Scientist: The target is a bacterial DUF4298 domain-containing protein: MKRLERIARYEQILDRAEAVARQAEEALEAYDAVQAELKELEKYYTSREWKADFDADAAGKLPADLKRGVLSEDGIDSVLERFRDLKERLG

The starting design is a 94-residue minibinder: GDAEVRRILAEIERAAEELFDVERDDSDDAAEIRYIAFMLGFRGRRGVADPARRRRIRARVERAAGRFEGSRSPVGRILERVVRLVRRLLDALA

In silico complex, binder last:
Amino acid sequence: MKRLERIARYEQILDRAEAVARQAEEALEAYDAVQAELKELEKYYTSREWKADFDADAAGKLPADLKRGVLSEDGIDSVLERFRDLKERLG
Amino acid sequence: GDAEVRRILAEIERAAEELFDVERDDSDDAAEIRYIAFMLGFRGRRGVADPARRRRIRARVERAAGRFEGSRSPVGRILERVVRLVRRLLDALA
């Protein structure tokens, strides 16, 4: 009984470790895959086009049903800062 | 004080506008300083309200600062000015 309980416990730990490793690998692949798009987003935020689009939204020129979180005051900045924080944590 | 912070932020906004009119420096260091200039130019004090963010911005500025010191290019001179302005801003908020 003691031997079987020990084996069962470490089998559970192994299974959890393998599952977490797969999740982390998938997340890292997605993280790498989005970097080019994050650079595009940063270029847009620091462009005359972004400022013009922001002003057009403020002037009521955009369709009411357009999803436009990228034109909020802090939408792009918040997500870019999150990725900067993630980069520092991943070291 | 408050008036000094507003003046510095206005200068950062002007520097950010000047960057539209010069050839881009595509280096990672230039991109980082350019981002900070545009973000602060638009968001002002709200972009640096969080003390932890202020520390991160200072670290980013100091990592890039040496690259633009004494720069002879139009873009490099603007970025060097942004570095000095951000240092002054963060000191004023300390």

Where do they meet?

Colleague: On a mostly helical surface. The binder's Phe20, Tyr35, Phe38 and Phe42 lie against a patch that includes the target's Tyr45, Thr46, Ser47, Trp50 and Leu80. Binder arginines face an acidic stretch, the target's Glu73, Asp77, Glu81 and Asp85. Every structure and outcome here is a computed prediction, with no laboratory measurement behind it.

Scientist: How does R46Y/R56K affect the predicted favourability of binding?

Colleague: It goes down. In binder helix 3, Tyr46 touches the target's Glu73 but cannot form arginine's salt bridge. In helix 4, Lys56 keeps the bridges to target Glu81 and Asp85. The lost charge pair is the likelier cause, and the start remains the incumbent.

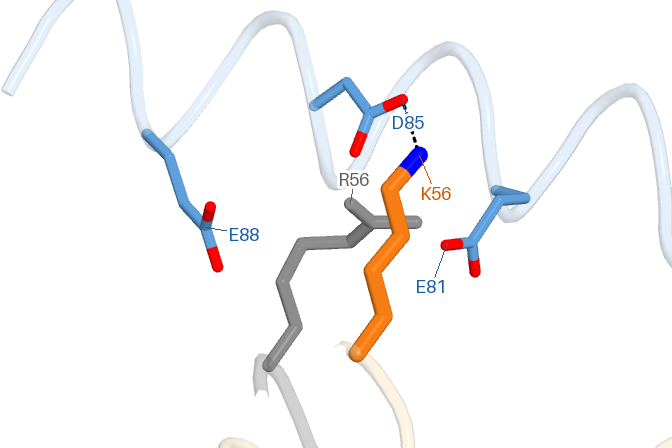
R56K near target Glu81, Asp85 and Glu88, with the old side chain gray, the new one orange and target residues blue. In every panel, a dashed line is a polar contact in that particular model; a bond that most other predictions lack is treated as absent in the text.

Scientist: Does E17R/R43N hurt predicted binding?

Colleague: No, it is essentially unchanged, so the incumbent stays. Arg17, in binder helix 1, sits near the target's like-charged Lys51. Asn43, in helix 2, gives up salt bridges to target Glu73 and Asp77. New hydrogen bonds to target Thr46 and Arg48 may compensate.

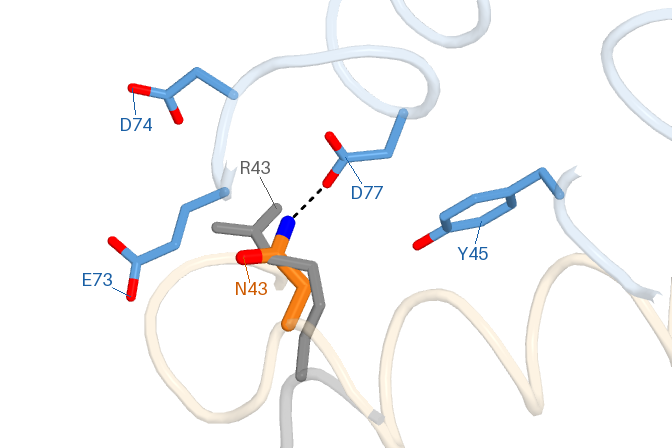
R43N beside target Tyr45, Glu73, Asp74 and Asp77.

Scientist: Weaker or stronger: the binder with F42L/R43Q/R53S/R56E?

Colleague: Far weaker, in the prediction, with no reliable placement on the target. The binder loses the helix 2 ring lying against target Trp50, plus three arginines facing the acidic stretch. Repulsion from the new Glu56 could add to the damage.

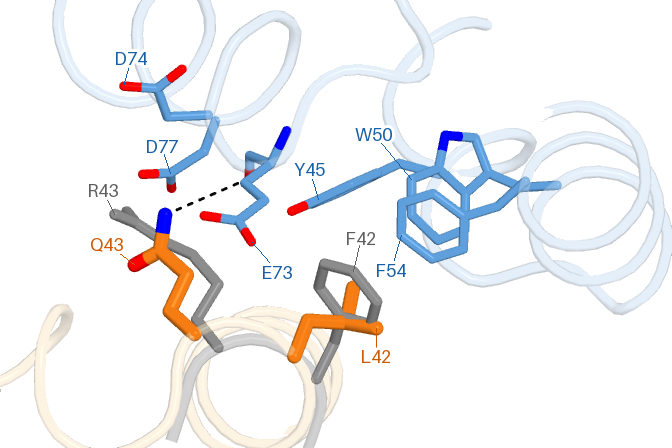
F42L and R43Q with target Tyr45, Trp50, Phe54, Glu73 and Asp77.

Scientist: Does R53E/R56H improve complementarity?

Colleague: No, predicted binding worsens greatly, and the docking becomes uncertain. These helix 4 arginines pair with the target's Asp77, Glu81 and Asp85. Glutamate reverses one charge and histidine is mostly neutral, so attraction probably gives way to repulsion.

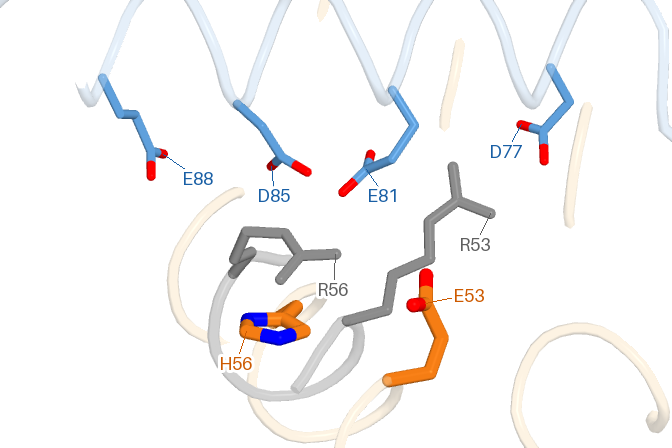
R53E and R56H opposite target Asp77, Glu81, Asp85 and Glu88.

Scientist: Would you expect D21I/F42N/R53M/R60N to help the binder engage?

Colleague: No, predicted engagement seems unaffected, and the incumbent stands. Binder positions 21, 53 and 60 lose their salt bridges, though Met53 still rests on target Glu81. Asn42 trades aromatic packing for a hydrogen bond to target Tyr45. Elsewhere, binder Arg24 bonds to target Thr46 and binder Asp26 pairs with target Lys43, perhaps offsetting the losses.

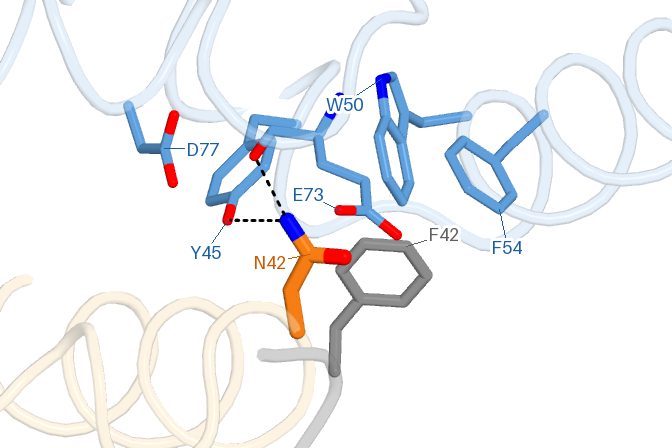
F42N among target Tyr45, Trp50, Phe54 and Glu73.

Scientist: What does E17P/E32W/F38Y/F42M do to the computed favourability of binding?

Colleague: It drops sharply, leaving no trustworthy pose. Proline may disrupt binder helix 1, and Trp32 cannot keep glutamate's salt bridge to target Arg84. The side chains facing target Thr46 and Trp50 change too, so I can't single out a cause.

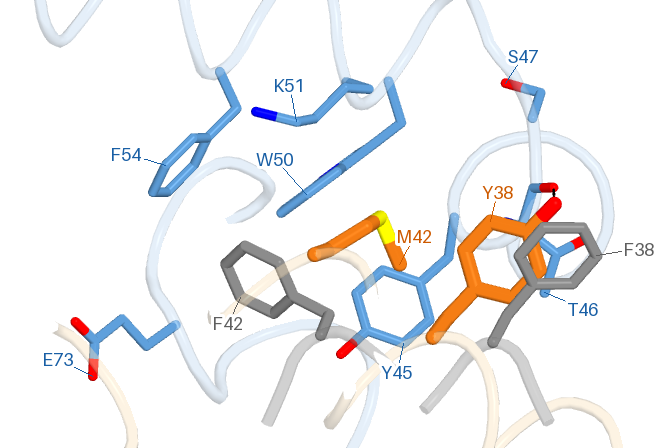
F42M and F38Y near target Tyr45, Thr46, Trp50 and Phe54.

Scientist: Is F20D/F38Y/R46I/R60K predicted to hurt binding?

Colleague: Yes, badly, and the binder has no settled position. Asp20 replaces a helix 1 ring that packs against target Ser47 and Arg48, while Ile46 cannot form a salt bridge with target Glu73. Tyr38 and Lys60 are chemically milder changes, but they may contribute.

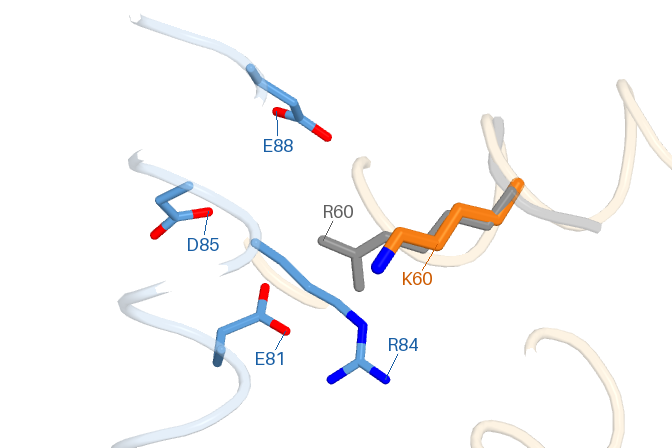
R60K, with the variant laid onto the earlier design's pose, near target Glu81, Arg84, Asp85 and Glu88.

Scientist: Is the binder with F38V/F42Y weaker or stronger?

Colleague: Stronger, as modelled, and it becomes the incumbent. In helix 2, the smaller Val38 still touches target Thr46. Tyr42 keeps a ring against target Trp50, packs against Tyr45 and hydrogen-bonds to its backbone. Binder Arg24 and Tyr35 also gain contact with Thr46. The added hydroxyl and reduced bulk may both help the helix settle.

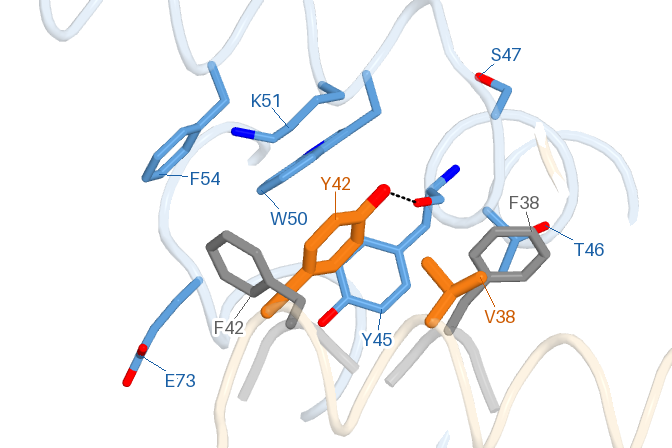
F42Y and F38V with target Tyr45, Thr46 and Trp50.

Scientist: Does F20L/R56K make a better fit?

Colleague: Yes, predicted binding improves, and both mutations carry forward. The incumbent's Phe20 touches only target Ser47, whereas Leu20 also reaches Arg48. Lys56 keeps the bridge to target Asp85 but loses Glu81. Binder Glu17 now pairs with Arg48 and binder Met39 meets target Asp77, so the gain may come from a small reseating of the interface.

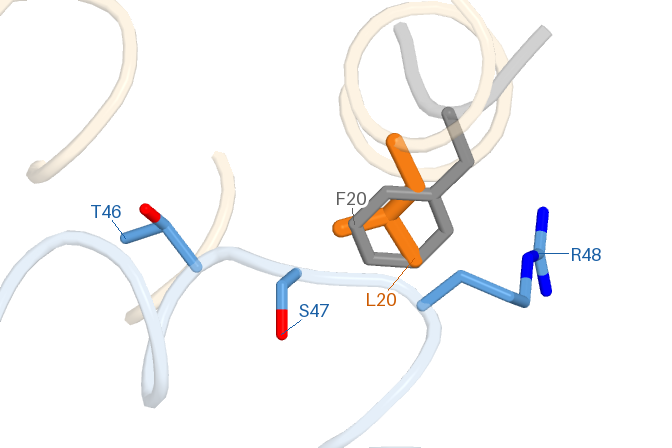
F20L beside target Thr46, Ser47 and Arg48.

Scientist: Should R24K/A31V help engagement?

Colleague: No, it should hinder it greatly, by the prediction. From a binder loop, Arg24 lies against target Lys43 and hydrogen-bonds to the side chain and backbone of Thr46. Lys24 only grazes them. Val31, like the alanine before it, hardly reaches target Glu42. This suggests that arginine's broad hydrogen-bonding group matters here beyond its charge.

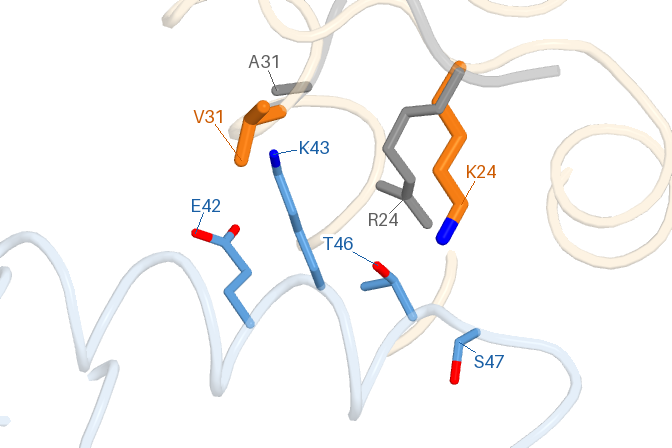
R24K and A31V near target Glu42, Lys43 and Thr46.

Scientist: How does predicted binding favourability respond to Y35M/Y42P?

Colleague: It falls steeply, and no dependable complex emerges. Binder Tyr35 spans the target's Glu42, Tyr45, Thr46 and Leu80 and hydrogen-bonds to Asp77. Methionine has neither its ring nor its hydroxyl. Pro42 removes the ring against target Trp50 and may distort helix 2.

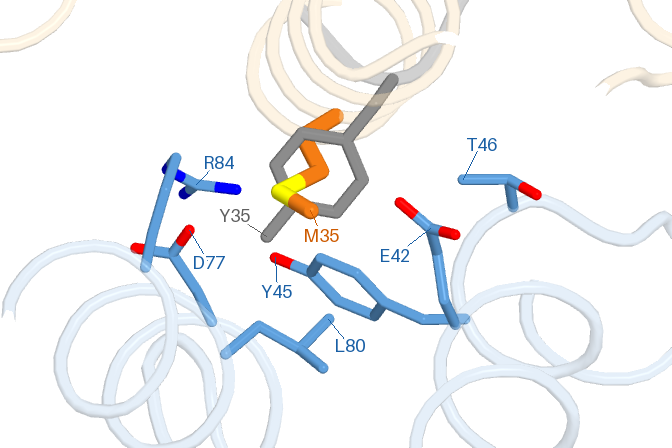
Y35M with target Glu42, Tyr45, Thr46, Asp77 and Leu80.

Scientist: Does Y35L/R43A harm the binder?

Colleague: Yes, predicted binding suffers heavily. Leu35 still meets target Tyr45 and Leu80, but loses Glu42, Thr46 and the hydrogen bond to Asp77. Ala43 loses its salt bridge to that same aspartate. An earlier design tolerates Asn43, so I suspect the missing tyrosine, or the combined loss at Asp77.

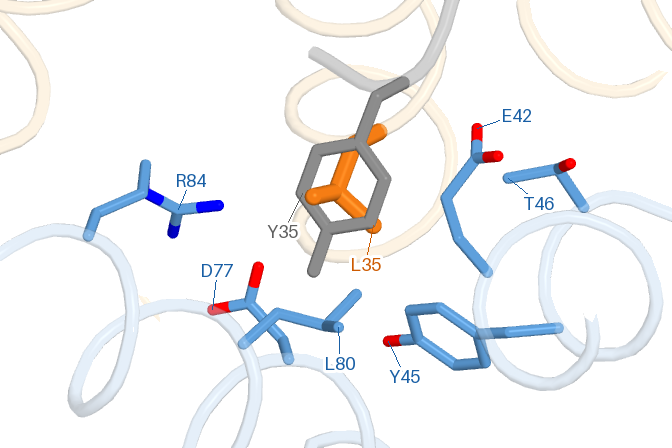
Y35L near target Glu42, Tyr45, Thr46, Asp77 and Leu80.

Scientist: And V38A/R43K: weaker or stronger?

Colleague: Much weaker, as computed, with the pose in doubt. Ala38 may be too small to cover target Thr46. Lys43 keeps the charge but may not reproduce arginine's fit along target Glu73, Asp74 and Asp77. The earlier contacts don't fully explain so large a drop.

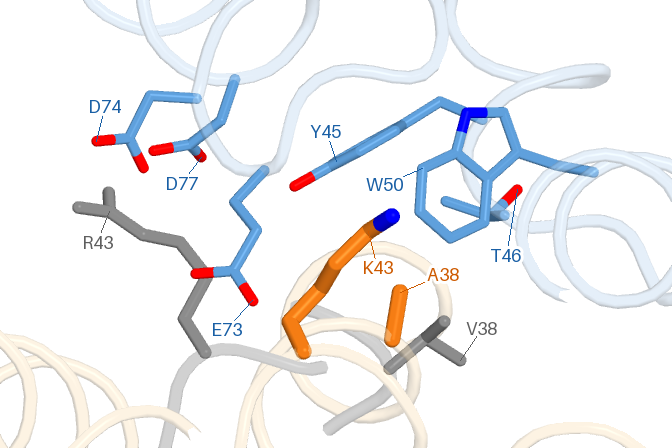
R43K and V38A with target Thr46, Glu73, Asp74 and Asp77.

Scientist: Does Y42L/R53K improve complementarity?

Colleague: No, modelled binding worsens. Leu42 still packs against target Tyr45 and Trp50 but cannot hydrogen-bond to Tyr45's backbone. Lys53 preserves the bridges to target Asp77 and Glu81, which points to the lost tyrosine as the likelier cost.

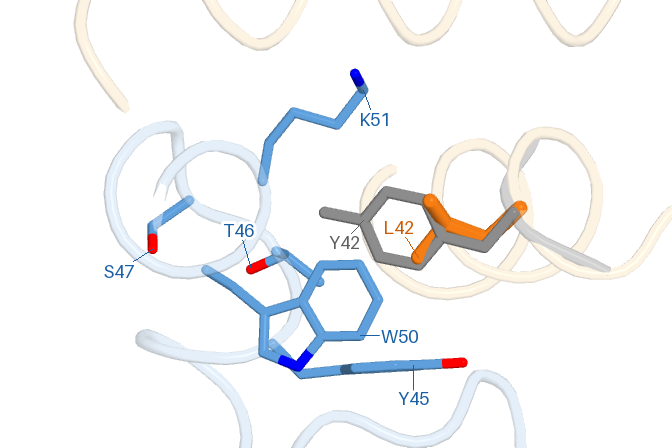
Y42L beside target Tyr45, Thr46 and Trp50.

Scientist: Would you expect E17M/R24N/R53Q/R60F to help?

Colleague: No, predicted engagement is far poorer, with no convincing placement. Met17 cannot keep glutamate's bridges to target Arg48 and Lys51, Asn24 is probably too short to hold target Thr46, and helix 4 loses two positive charges near the acidic stretch.

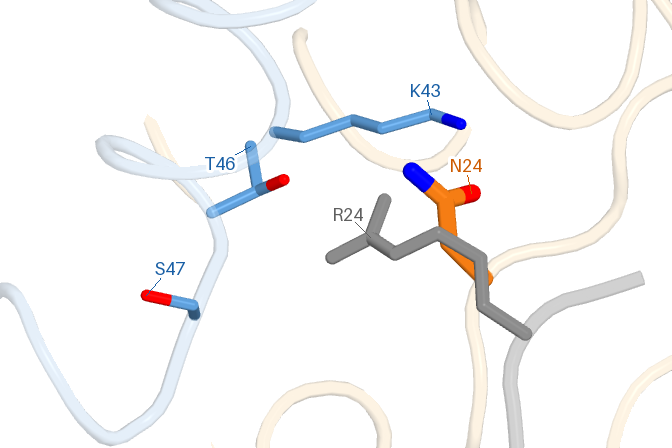
R24N near target Lys43, Thr46 and Ser47.

Scientist: Which way does L20F/R24E/Y35N/R53Q move the computed favourability of binding?

Colleague: A long way down. Phe20 actually touches more of the target, including Trp50 and Lys51. But Glu24 loses the hydrogen bonds to target Thr46, Asn35 bonds to target Glu42 while abandoning Leu80 and Asp77, and Gln53 loses its salt bridges. Extra packing at one edge apparently cannot make up for that.

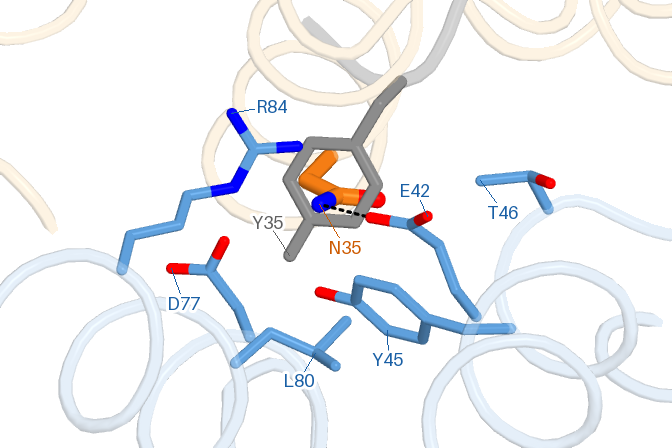
Y35N with target Glu42, Tyr45, Asp77 and Leu80.

Scientist: Does E17D/A31Q/I36Y/R84E hurt binding?

Colleague: No, it is predicted to help, giving a new incumbent. In helix 2, Gln31 hydrogen-bonds to target Glu42 and Thr46, which alanine cannot do. Tyr36 packs against and hydrogen-bonds to target Glu81, where isoleucine has no lasting contact. Asp17 trades salt bridges for a backbone hydrogen bond with target Arg48, and the binder's Glu84, in helix 5, stays off the interface. The longer reach at 31 and 36 is a plausible reason, though neither is tested alone.

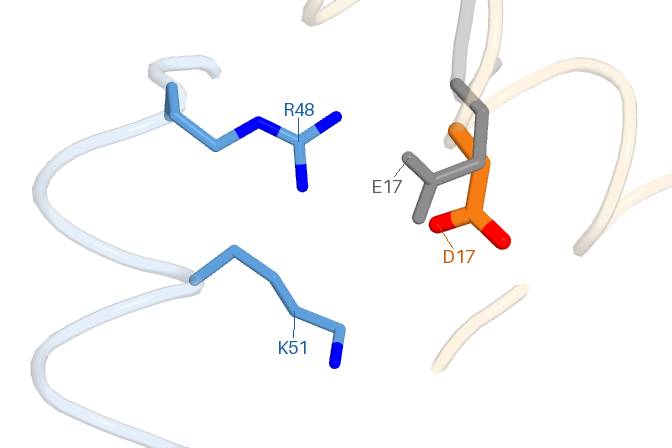
E17D beside target Arg48 and Lys51.

Scientist: Is binding weaker or stronger with D2E/R24D/Y35F/R60K?

Colleague: Predicted to be far weaker, with no clear docking. Binder position 2 lies off the interface. Asp24 removes the arginine holding target Lys43 and Thr46, and Phe35 lacks the hydroxyl of a tyrosine now bonded to target Glu81 and the Asp77 backbone. Lys60 may not match arginine's bridges to target Glu81, Asp85 and Glu88.

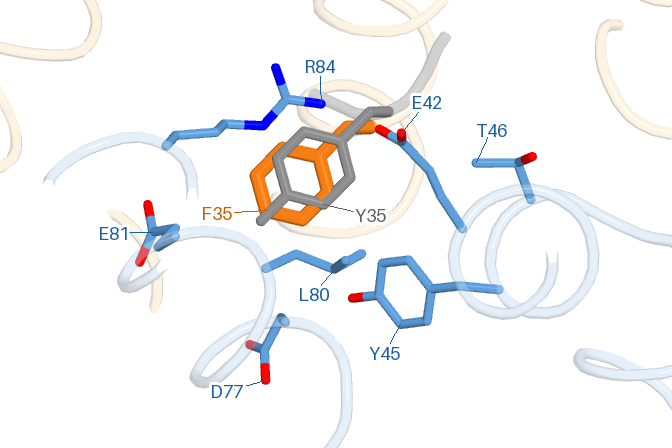
Y35F among target Tyr45, Asp77, Leu80, Glu81 and Arg84.

Scientist: Does R34S/Y36I/R53G/R63Q improve the fit?

Colleague: No, predicted binding deteriorates severely and the pose becomes unreliable. The mutations remove binder Arg34, which bonds to target Thr46's backbone, Tyr36, which bonds to target Glu81, and Arg53, which bridges Glu81 and Asp85. Glycine may also loosen helix 4. Binder Arg63 only brushes target Glu88, so it probably matters less.

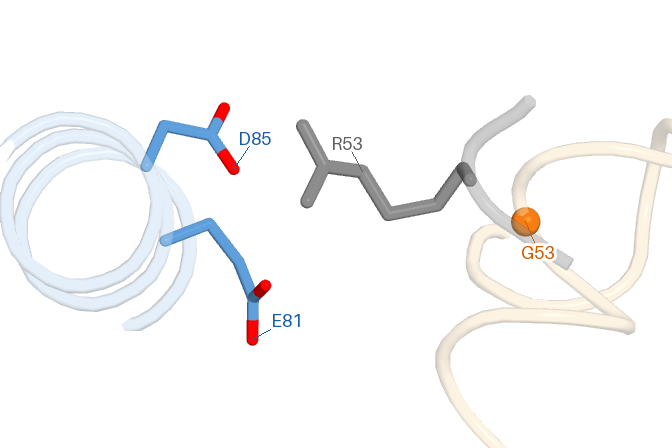
R53G opposite target Glu81 and Asp85.

Scientist: Which design comes out best overall?

Colleague: The one carrying E17D/F20L/A31Q/I36Y/F38V/F42Y/R56K/R84E. Its interface is confidently modelled, and its predicted binding is far better than the start's.

Its sequence is: GDAEVRRILAEIERAADELLDVERDDSDDAQEIRYYAVMLGYRGRRGVADPARRRKIRARVERAAGRFEGSRSPVGRILERVVELVRRLLDALA

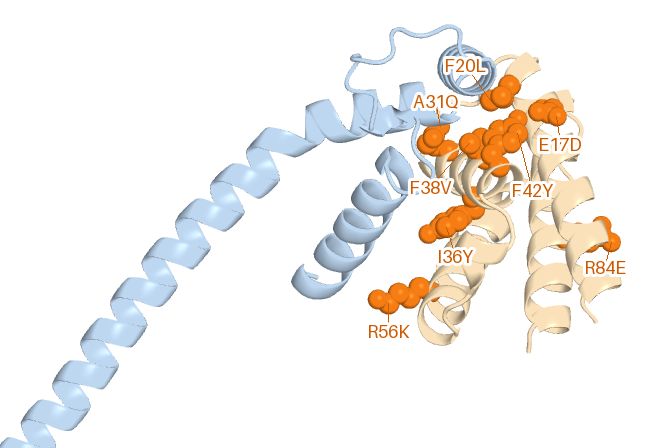
The whole final complex, with the target pale blue, the binder pale orange and side chains that differ from the start as orange spheres.

Scientist: So what does this target want from a binder?

Colleague: The predictions favor side chains that both pack and hydrogen-bond around the target's Tyr45 and Thr46. On the binder, that means arginine at 24 and tyrosine at 35, since every design replacing either fares far worse, albeit alongside other mutations. Tyrosine at 42 covers target Trp50, valine at 38 meets Thr46, and leucine at 20 lies against Ser47 and Arg48. Glutamine at 31 and tyrosine at 36 extend the hydrogen bonding to target Glu42 and Glu81.

They also favor positive charge along the target's acidic stretch: binder arginines at 43, 46, 53 and 60, and lysine or arginine at 56. Some of those charges can be lost when other contacts appear. The changes to avoid are acids facing that stretch, proline or glycine in the interface helices, and swaps that keep a residue's charge or bulk but discard its hydrogen bonds.